# Side-chain replacements in a nanobody directed at a DUF2000 protein

The target was a DUF2000 family protein from Providencia huaxiensis, represented by a sequence that may cover only one domain.

Target sequence: MIFNPAEHRCAIVVNQDLSNGLVMNAASVIGVSLGNKVNNIVGEDLNSTDNINYPGVIYVPLPILKSPEQYIKEIEVAALKVNEIYVIPFRVC

Starting nanobody sequence: QVQLQESGGGLVQPGGSLRLSCAASGSISYFILRGWYRQPPGKQREWVATILLDVLPFYADSVKGRFAISRDNAKNTVYLQMNDLKPEDTAVYYCNAHSGYHGSWGQGTQVTVSS

Here is the predicted structure of the unmutated complex.
Amino acid sequence: MIFNPAEHRCAIVVNQDLSNGLVMNAASVIGVSLGNKVNNIVGEDLNSTDNINYPGVIYVPLPILKSPEQYIKEIEVAALKVNEIYVIPFRVC
Amino acid sequence: QVQLQESGGGLVQPGGSLRLSCAASGSISYFILRGWYRQPPGKQREWVATILLDVLPFYADSVKGRFAISRDNAKNTVYLQMNDLKPEDTAVYYCNAHSGYHGSWGQGTQVTVSS
């Protein structure tokens, strides 16, 4: 998939009952998959005047939304049926 | 800054139908959640329906099967089709839109279900 910021949006939805550490881990894991599977979502590298290269990062907003567990299951099931949505499900174990 | 305006409220008999509209002024491309809340007389505001990413609808248990949320992005409008209305659906209905960072509310439209 090729990301187009004029037409596409993204968000991460996490279970509201997770501890902060689990939320950070889930968001990080989903983010790695997002950067690998979705083309054109990671920005260009930045080179400083001191010749230091900073690798590109995501250049669009990626909000993290908290949801009751029931809703997350409903979101996942519904999203997998919709061709317009690219879904990256992640189970915290 | 986006402003939201509801319309389509009114007085209807039990079993009747209404369609609410929420028109946005300005760009809606940044919204990831759009939806409806209601405030019944003397009660706290409660969630009714949300459309996530313009394609995933979700509903409160009290309205499932009777209400349907949809959108028309060419008109910058979100709709709430309300069927089989009951006296307990009487409330001021508010439209809401959220980018994940910032949210906007409409001014509300009154729905009254009474014989």

The site on the target comprised strand residues Val13 and Ile64 to Ser67, helical residues Asn20 and Val23, a helix face running from Gln70 to Ala79, and nearby loops. Residues are numbered sequentially along each chain rather than by an antibody scheme, and belong to the nanobody unless assigned to the target.

All structures and binding changes were computed rather than measured, reflecting how a predictive model judged each interface. Each variant was built on the running best, initially the starting nanobody, which the model could not place reliably on the target.

## L53Y

Per the model, L53Y probably impaired recognition of the target. An aromatic phenol replaced a branched aliphatic side chain in CDR2, but neither version had a dependable pose from which to explain the loss.

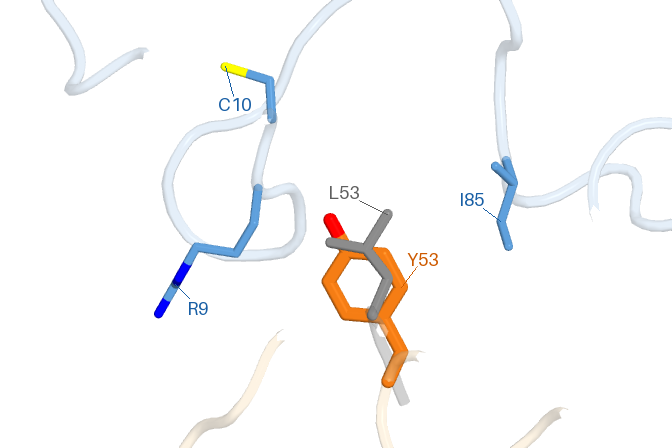
L53Y is shown with the old side chain in gray, the new one in orange and target Arg9, Cys10 and Ile85 in blue. These views use one predicted model apiece and draw its polar contacts as dashes; a bond that most other predictions lack is treated as absent in the text.

## I32D

With I32D engineered into the starting nanobody, the target was predicted to find it a looser partner. The replacement put a negative charge at a hydrophobic CDR1 position, and the binding mode remained too uncertain to assign contacts.

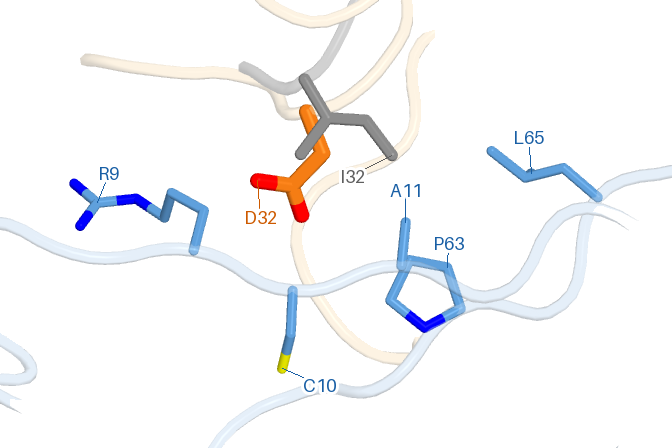
I32D is shown with target Arg9, Cys10, Ala11, Pro63 and Leu65.

## Y30S and L53W

The Y30S and L53W replacements together reduced predicted affinity. CDR1 lost an aromatic ring while CDR2 gained a bulky indole. No credible complex emerged, and the two effects could not be separated.

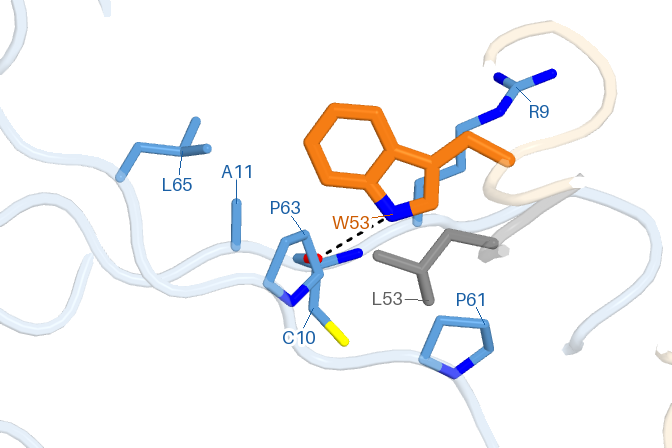
L53W is shown near target Arg9, Cys10 and Ala11, with the earlier nanobody superposed on the variant's pose.

## F58W and Y101F

When it came to F58W with Y101F, modelled binding got worse. Both kept aromatic character, enlarging a CDR2 ring and removing a CDR3 hydroxyl, but the nanobody's placement stayed unresolved.

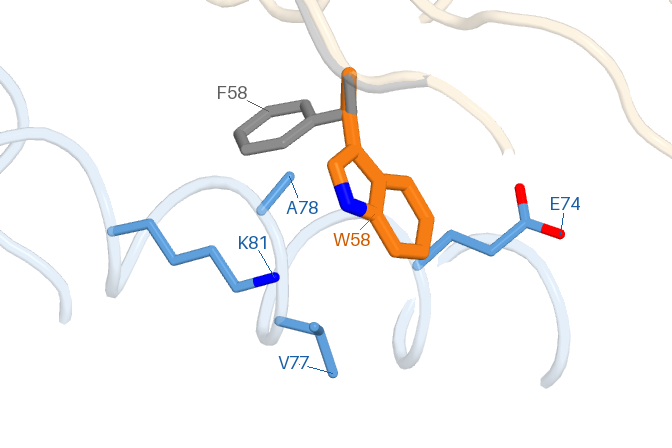
F58W is shown near target Glu74, Val77, Ala78 and Lys81, in the variant's pose.

## L53W

For the L53W variant, the interface was predicted to bind worse. Tryptophan was thus unfavorable in the starting background even with Tyr30 retained, although there were no trustworthy contacts to say why.

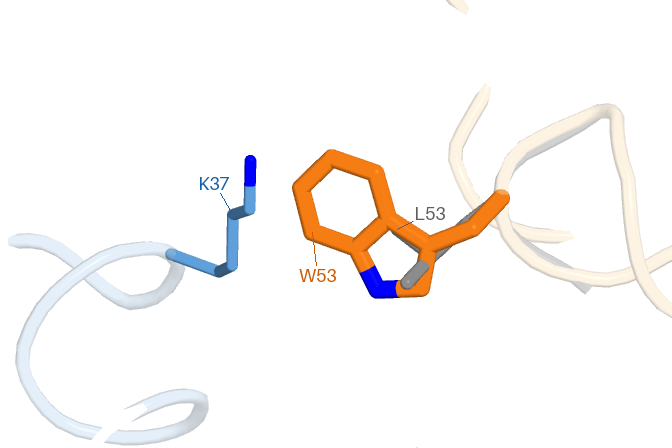
L53W is shown near target Lys37, in the variant's pose.

## L33S and L56R

According to the model, L33S with L56R probably weakened recognition. Leucines in CDR1 and CDR2 gave way to a small polar residue and a long cationic one. Lost hydrophobic surface may have mattered, but the pose was again uncertain, and the starting nanobody remained the running best.

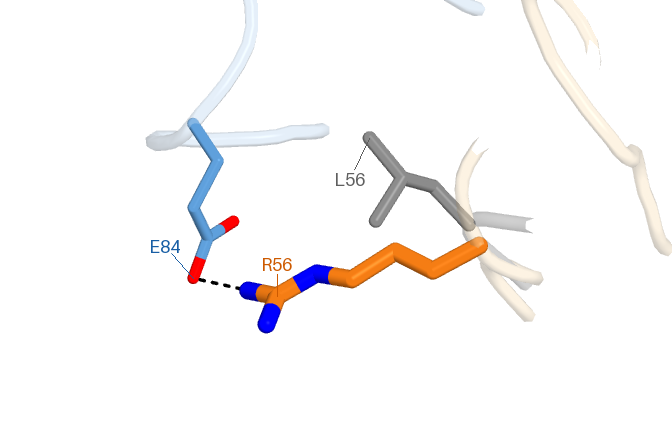
L56R is shown near target Glu84, in the variant's pose.

## F58A and H98Q

Once F58A and H98Q were introduced, the nanobody was predicted to be a tighter partner, and this variant became the running best. A well-defined complex appeared for the first time. Ala58 in CDR2 lay against target Tyr71 and Glu74, while Gln98 in CDR3 hydrogen-bonded to the backbone of target Lys66. The small methyl group may have let the helix approach, and the flexible amide suited an available backbone group, but neither replacement was tested alone.

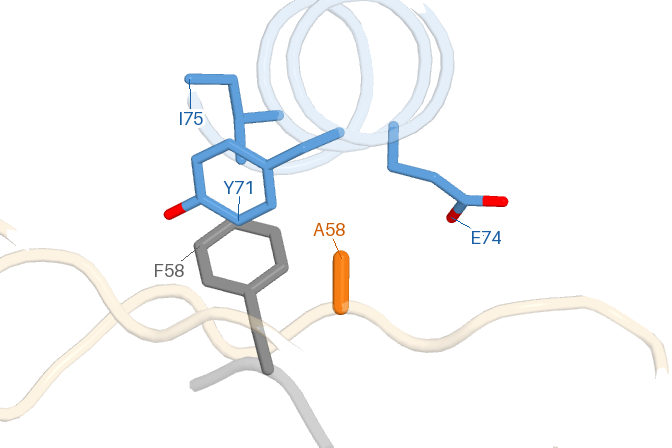
F58A is shown with target Tyr71, Glu74 and Ile75.

## Y101Q

The Y101Q replacement was roughly neutral for predicted affinity and was not kept. Tyr101 in CDR3 had hydrogen-bonded to target Asn20, paired its backbone with that of target Ile64, and rested against target Ile64 and Lys66. Glutamine held no persistent contact, suggesting that these interactions contributed less than their appearance implied.

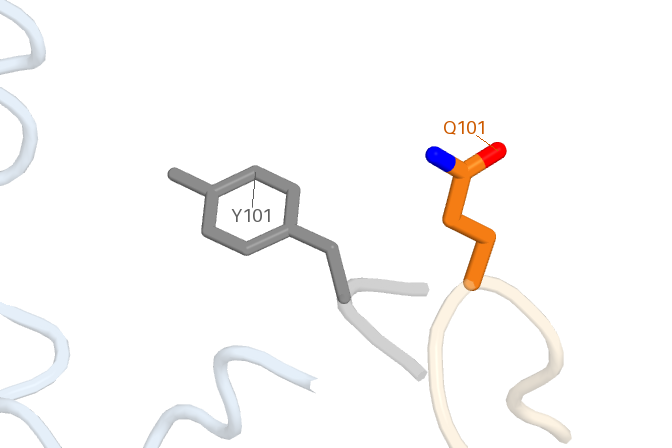
Y101Q is shown in the variant's pose, with no target residue near enough to be drawn.

## L33I and S99Y

With L33I and S99Y, computed binding got much worse, and the defined pose was lost. Leu33 had sat against target Leu65 and Tyr71, whereas Ser99 had only grazed target Pro63 and Leu65. Either branching nearer the backbone at position 33 or a large ring at position 99 could have disturbed this hydrophobic fit.

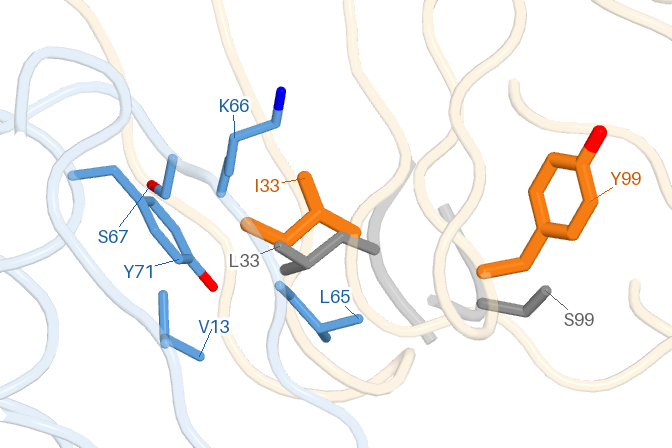
L33I and S99Y are superposed on the earlier pose, near target Val13, Leu65 and Tyr71.

## L52I

The L52I variant was predicted to bind far worse. Leu52 in CDR2 had hydrogen-bonded through its backbone to target Tyr71, and with isoleucine the nanobody could no longer be placed reliably. Because these residues are isomers, shape was the likely cause: a beta-branched side chain may have disfavored the loop conformation that presented this bond.

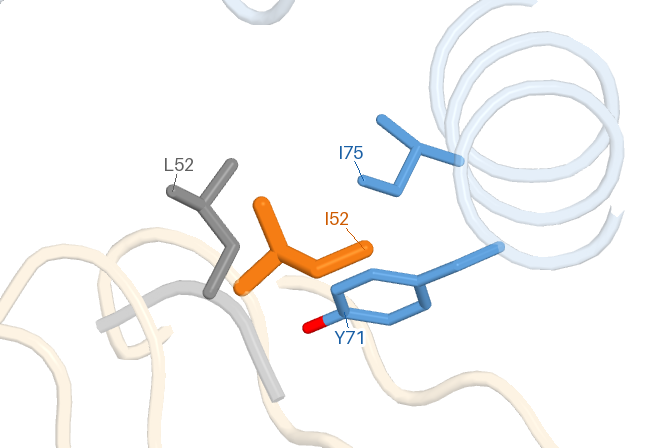
L52I is shown with target Tyr71 and Ile75.

## I51Y and Y101V

Per the model, I51Y with Y101V probably impaired recognition, leaving the pose uncertain. Ile51 had only brushed target Tyr71, and Tyr101 had engaged target Asn20, Ile64 and Lys66. The earlier tolerance of Gln101 cast suspicion on the bulky Tyr51, although valine could have carried its own cost.

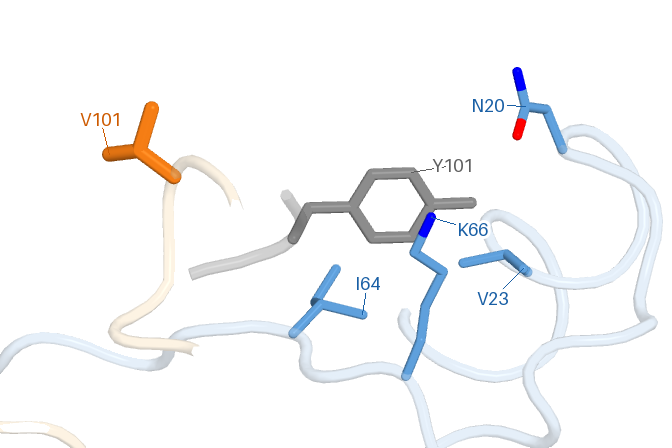
Y101V is superposed on the earlier pose, near target Asn20, Val23, Ile64 and Lys66.

## L53W on the F58A and H98Q background

When L53W was engineered into the running best, the target was predicted to find it a far tighter partner, and the replacement was carried forward. Leu53 had made no lasting contact, whereas Trp53 lay across target loop residues Arg9, Cys10 and Ala11. The broad indole presumably spanned a gap that leucine could not. The same replacement had been unfavorable in the starting nanobody, so its benefit depended on the background, perhaps requiring an established pose.

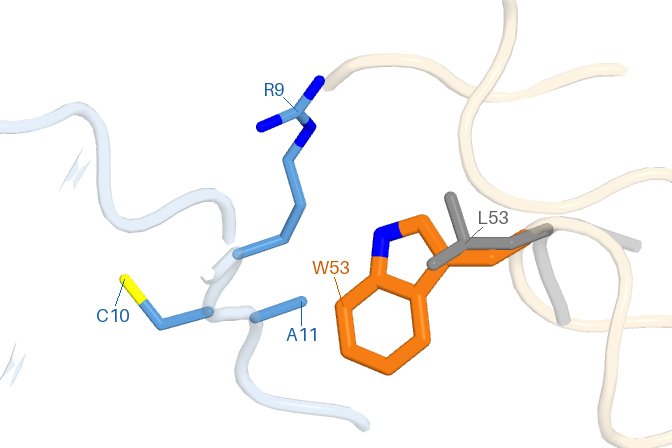
L53W is shown with target Arg9, Cys10 and Ala11.

## I32D and T50L

Together, I32D and T50L enhanced predicted affinity, and both entered the running best. Leu50 kept threonine's contact with target Tyr71 and extended to target Ser67, while Asp32 only skimmed target Pro63 and Leu65, against which isoleucine had rested. Elsewhere, Tyr30 met target Arg9, and framework Tyr37 exchanged contact with target Pro68 for a hydrogen bond to target Gln16. Fuller hydrophobic packing by Leu50 was a plausible explanation, but no variant isolated it.

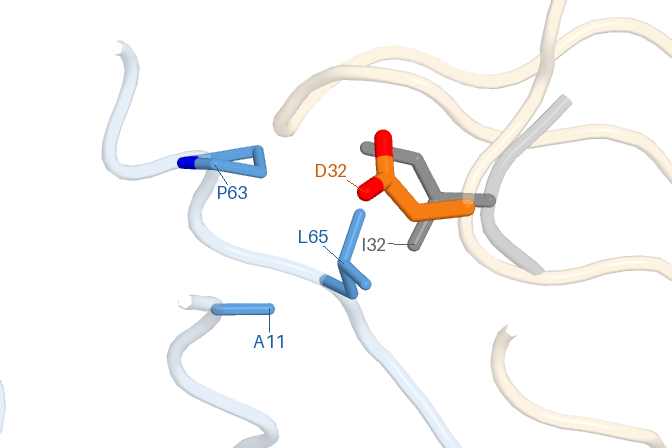
I32D is shown with target Ala11, Pro63 and Leu65.

## D54N and G100V

In the case of D54N with G100V, modelled binding got worse. Neither residue at position 54 engaged the target steadily. Val100 turned glycine's glancing contacts into packing against target Ile64 and Lys66 and a backbone hydrogen bond with the former, and Ser99 settled against target Leu65. However, Gln98 now bonded to target Lys66 through its backbone instead of its side chain, Tyr30 left target Arg9, and Tyr101 lost its bond to target Asn20. The rearrangement may have cost more than the new contacts returned.

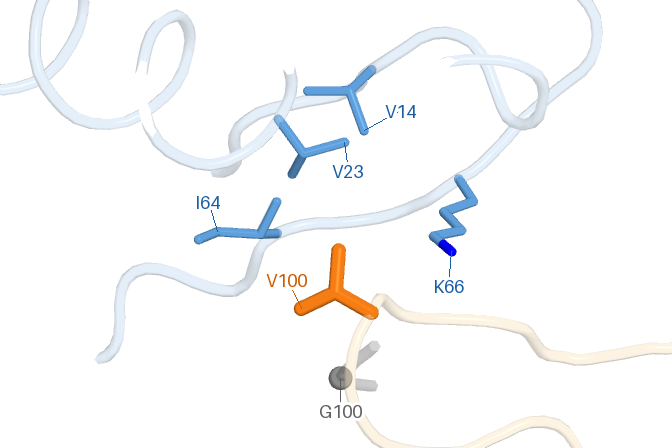
G100V is shown near target Val14, Val23, Ile64 and Lys66, in the variant's pose.

## V55T and S99D

For the V55T and S99D variant, the interface was expected to bind about as before, and the running best stood. Thr55 lost valine's marginal contact with target Ile85, while Asp99, like serine, stayed at the fringe of target Pro63 and Leu65. Tyr37 regained target Pro68, and Tyr101 lost its interactions with target Asn20 and Ile64, again suggesting that they were dispensable.

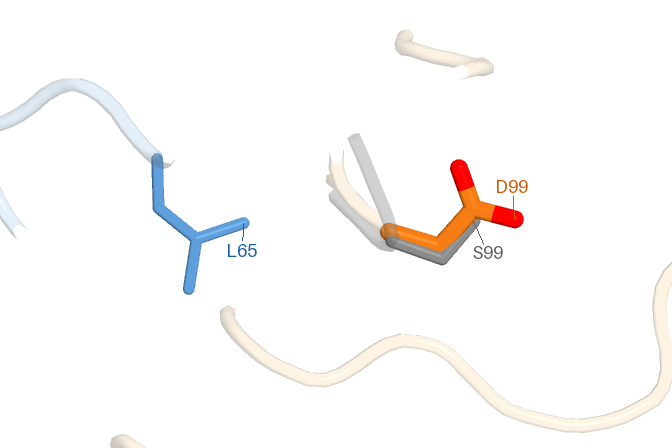
S99D is shown with target Leu65.

## W53Q and V55Q

The model indicated that W53Q with V55Q probably impaired recognition severely, and no reliable pose survived. Trp53 had covered target Arg9 and Cys10, whereas Val55 had scarcely reached target Ile85. Exchanging the indole for a polar amide was the likelier cause, though Gln55 could also have contributed.

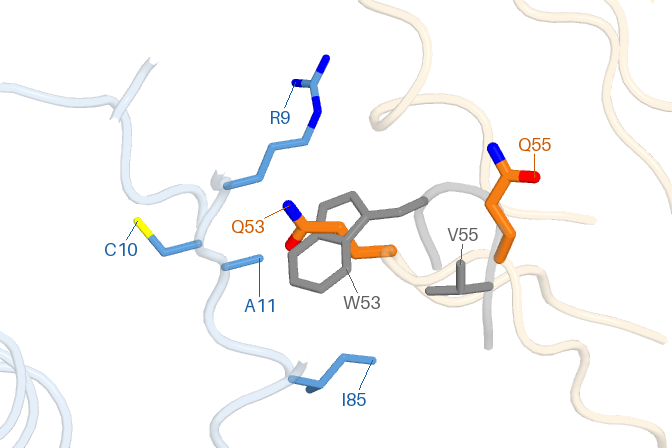
W53Q and V55Q are superposed on the earlier pose, near target Arg9, Cys10, Ala11 and Ile85.

## L50M and S99L

With L50M and S99L built in, the nanobody was predicted to be a looser partner. Met50 retained leucine's contacts with target Ser67 and Tyr71 and, along with Tyr37, gained target Pro68. Leu99 lost serine's faint contacts with target Pro63 and Leu65. These changes did not readily explain the decline.

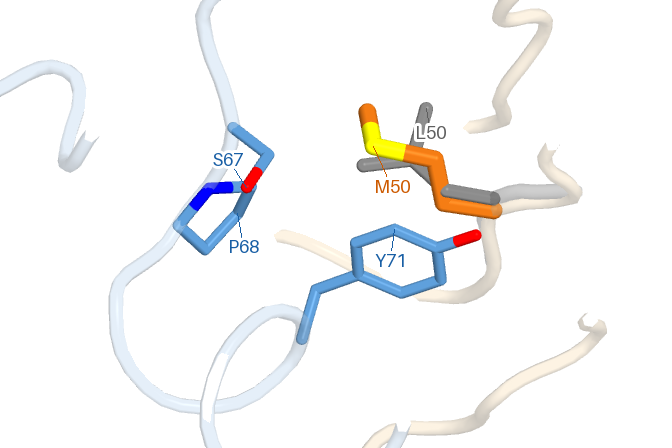
L50M is shown with target Ser67, Pro68 and Tyr71.

## L50T and D54G

The L50T and D54G replacements greatly reduced predicted affinity and left the complex poorly defined. Leu50 had lain against target Ser67 and Tyr71, while Asp54 had no stable target partner. Since Thr50 had supported a defined pose earlier, albeit alongside Ile32, glycine may have added to the loss by making CDR2 more flexible.

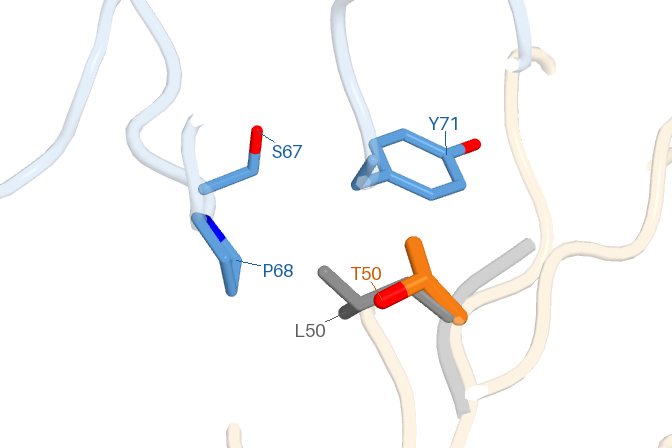
L50T is superposed on the earlier pose, near target Ser67, Pro68 and Tyr71.

## D32Y and W53M

As for D32Y with W53M, computed binding stayed about where it was, and the pair was not adopted. Tyr32 pressed against target Arg9, Pro63 and Leu65, the last two of which aspartate had only grazed. Met53 kept tryptophan's contacts with target Arg9 and Cys10 and added target Ala11. Leu52 gained packing against target Val13 and Tyr71, and Tyr37 against target Pro68. These additions may merely have offset the loss of the indole.

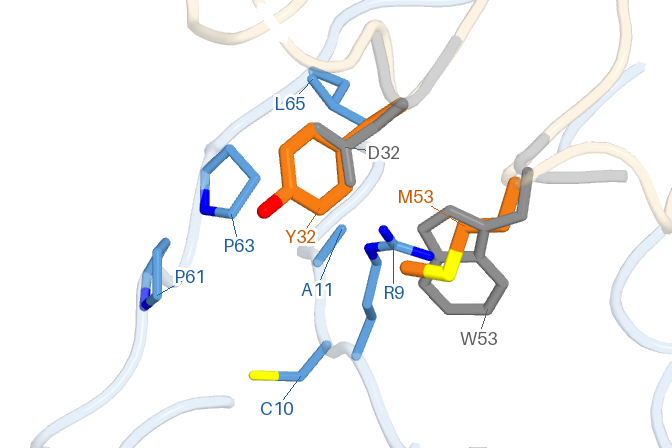
D32Y and W53M are shown with target Arg9, Cys10, Ala11, Pro63 and Leu65.

## I32D, T50L, L53W, F58A and H98Q combined

The best design overall carried these five replacements. It had a confidently modelled interface and was predicted to bind far better than the starting nanobody.

Final nanobody sequence: QVQLQESGGGLVQPGGSLRLSCAASGSISYFDLRGWYRQPPGKQREWVALILWDVLPAYADSVKGRFAISRDNAKNTVYLQMNDLKPEDTAVYYCNAQSGYHGSWGQGTQVTVSS

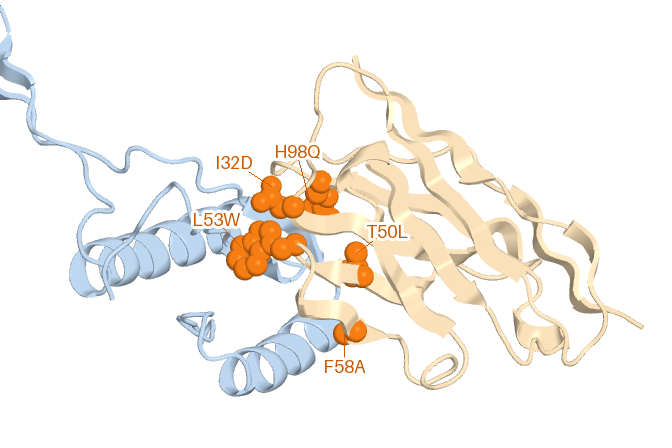
The whole complex is shown with the target in pale blue, the nanobody in pale orange and the replaced side chains as orange spheres.

The predictions favored a largely hydrophobic surface around target Tyr71, formed by Leu33, framework Trp47, Leu50 and a small Ala58, with backbone hydrogen bonds from Leu52 and Leu56. Leu56 also covered target Ile75, Ala78, Ala79 and Ile85. Polar contacts completed the interface: the Gln98 amide bonded to the backbone of target Lys66, Lys64 formed a salt bridge with target Glu74, and Asp61 bonded to target Gln70 despite lying near that glutamate's like charge.

Once this pose was established, the clearest predicted gain came from a large nonpolar side chain at position 53, facing target Arg9 and Cys10. Tryptophan filled that role, and methionine did comparably when paired with Tyr32. Position 101, for all its contacts, tolerated glutamine.

The predictions argued most directly against isoleucine at position 52. With less certainty, because the replacements came in pairs, they also disfavored isoleucine at 33, tyrosine at 51, glutamine at 53, glycine at 54 and bulkier hydrophobic residues at 99 and 100. Overall, they favored preserving the shape of CDR2 around target Tyr71 while extending its reach to the target's Arg9 loop.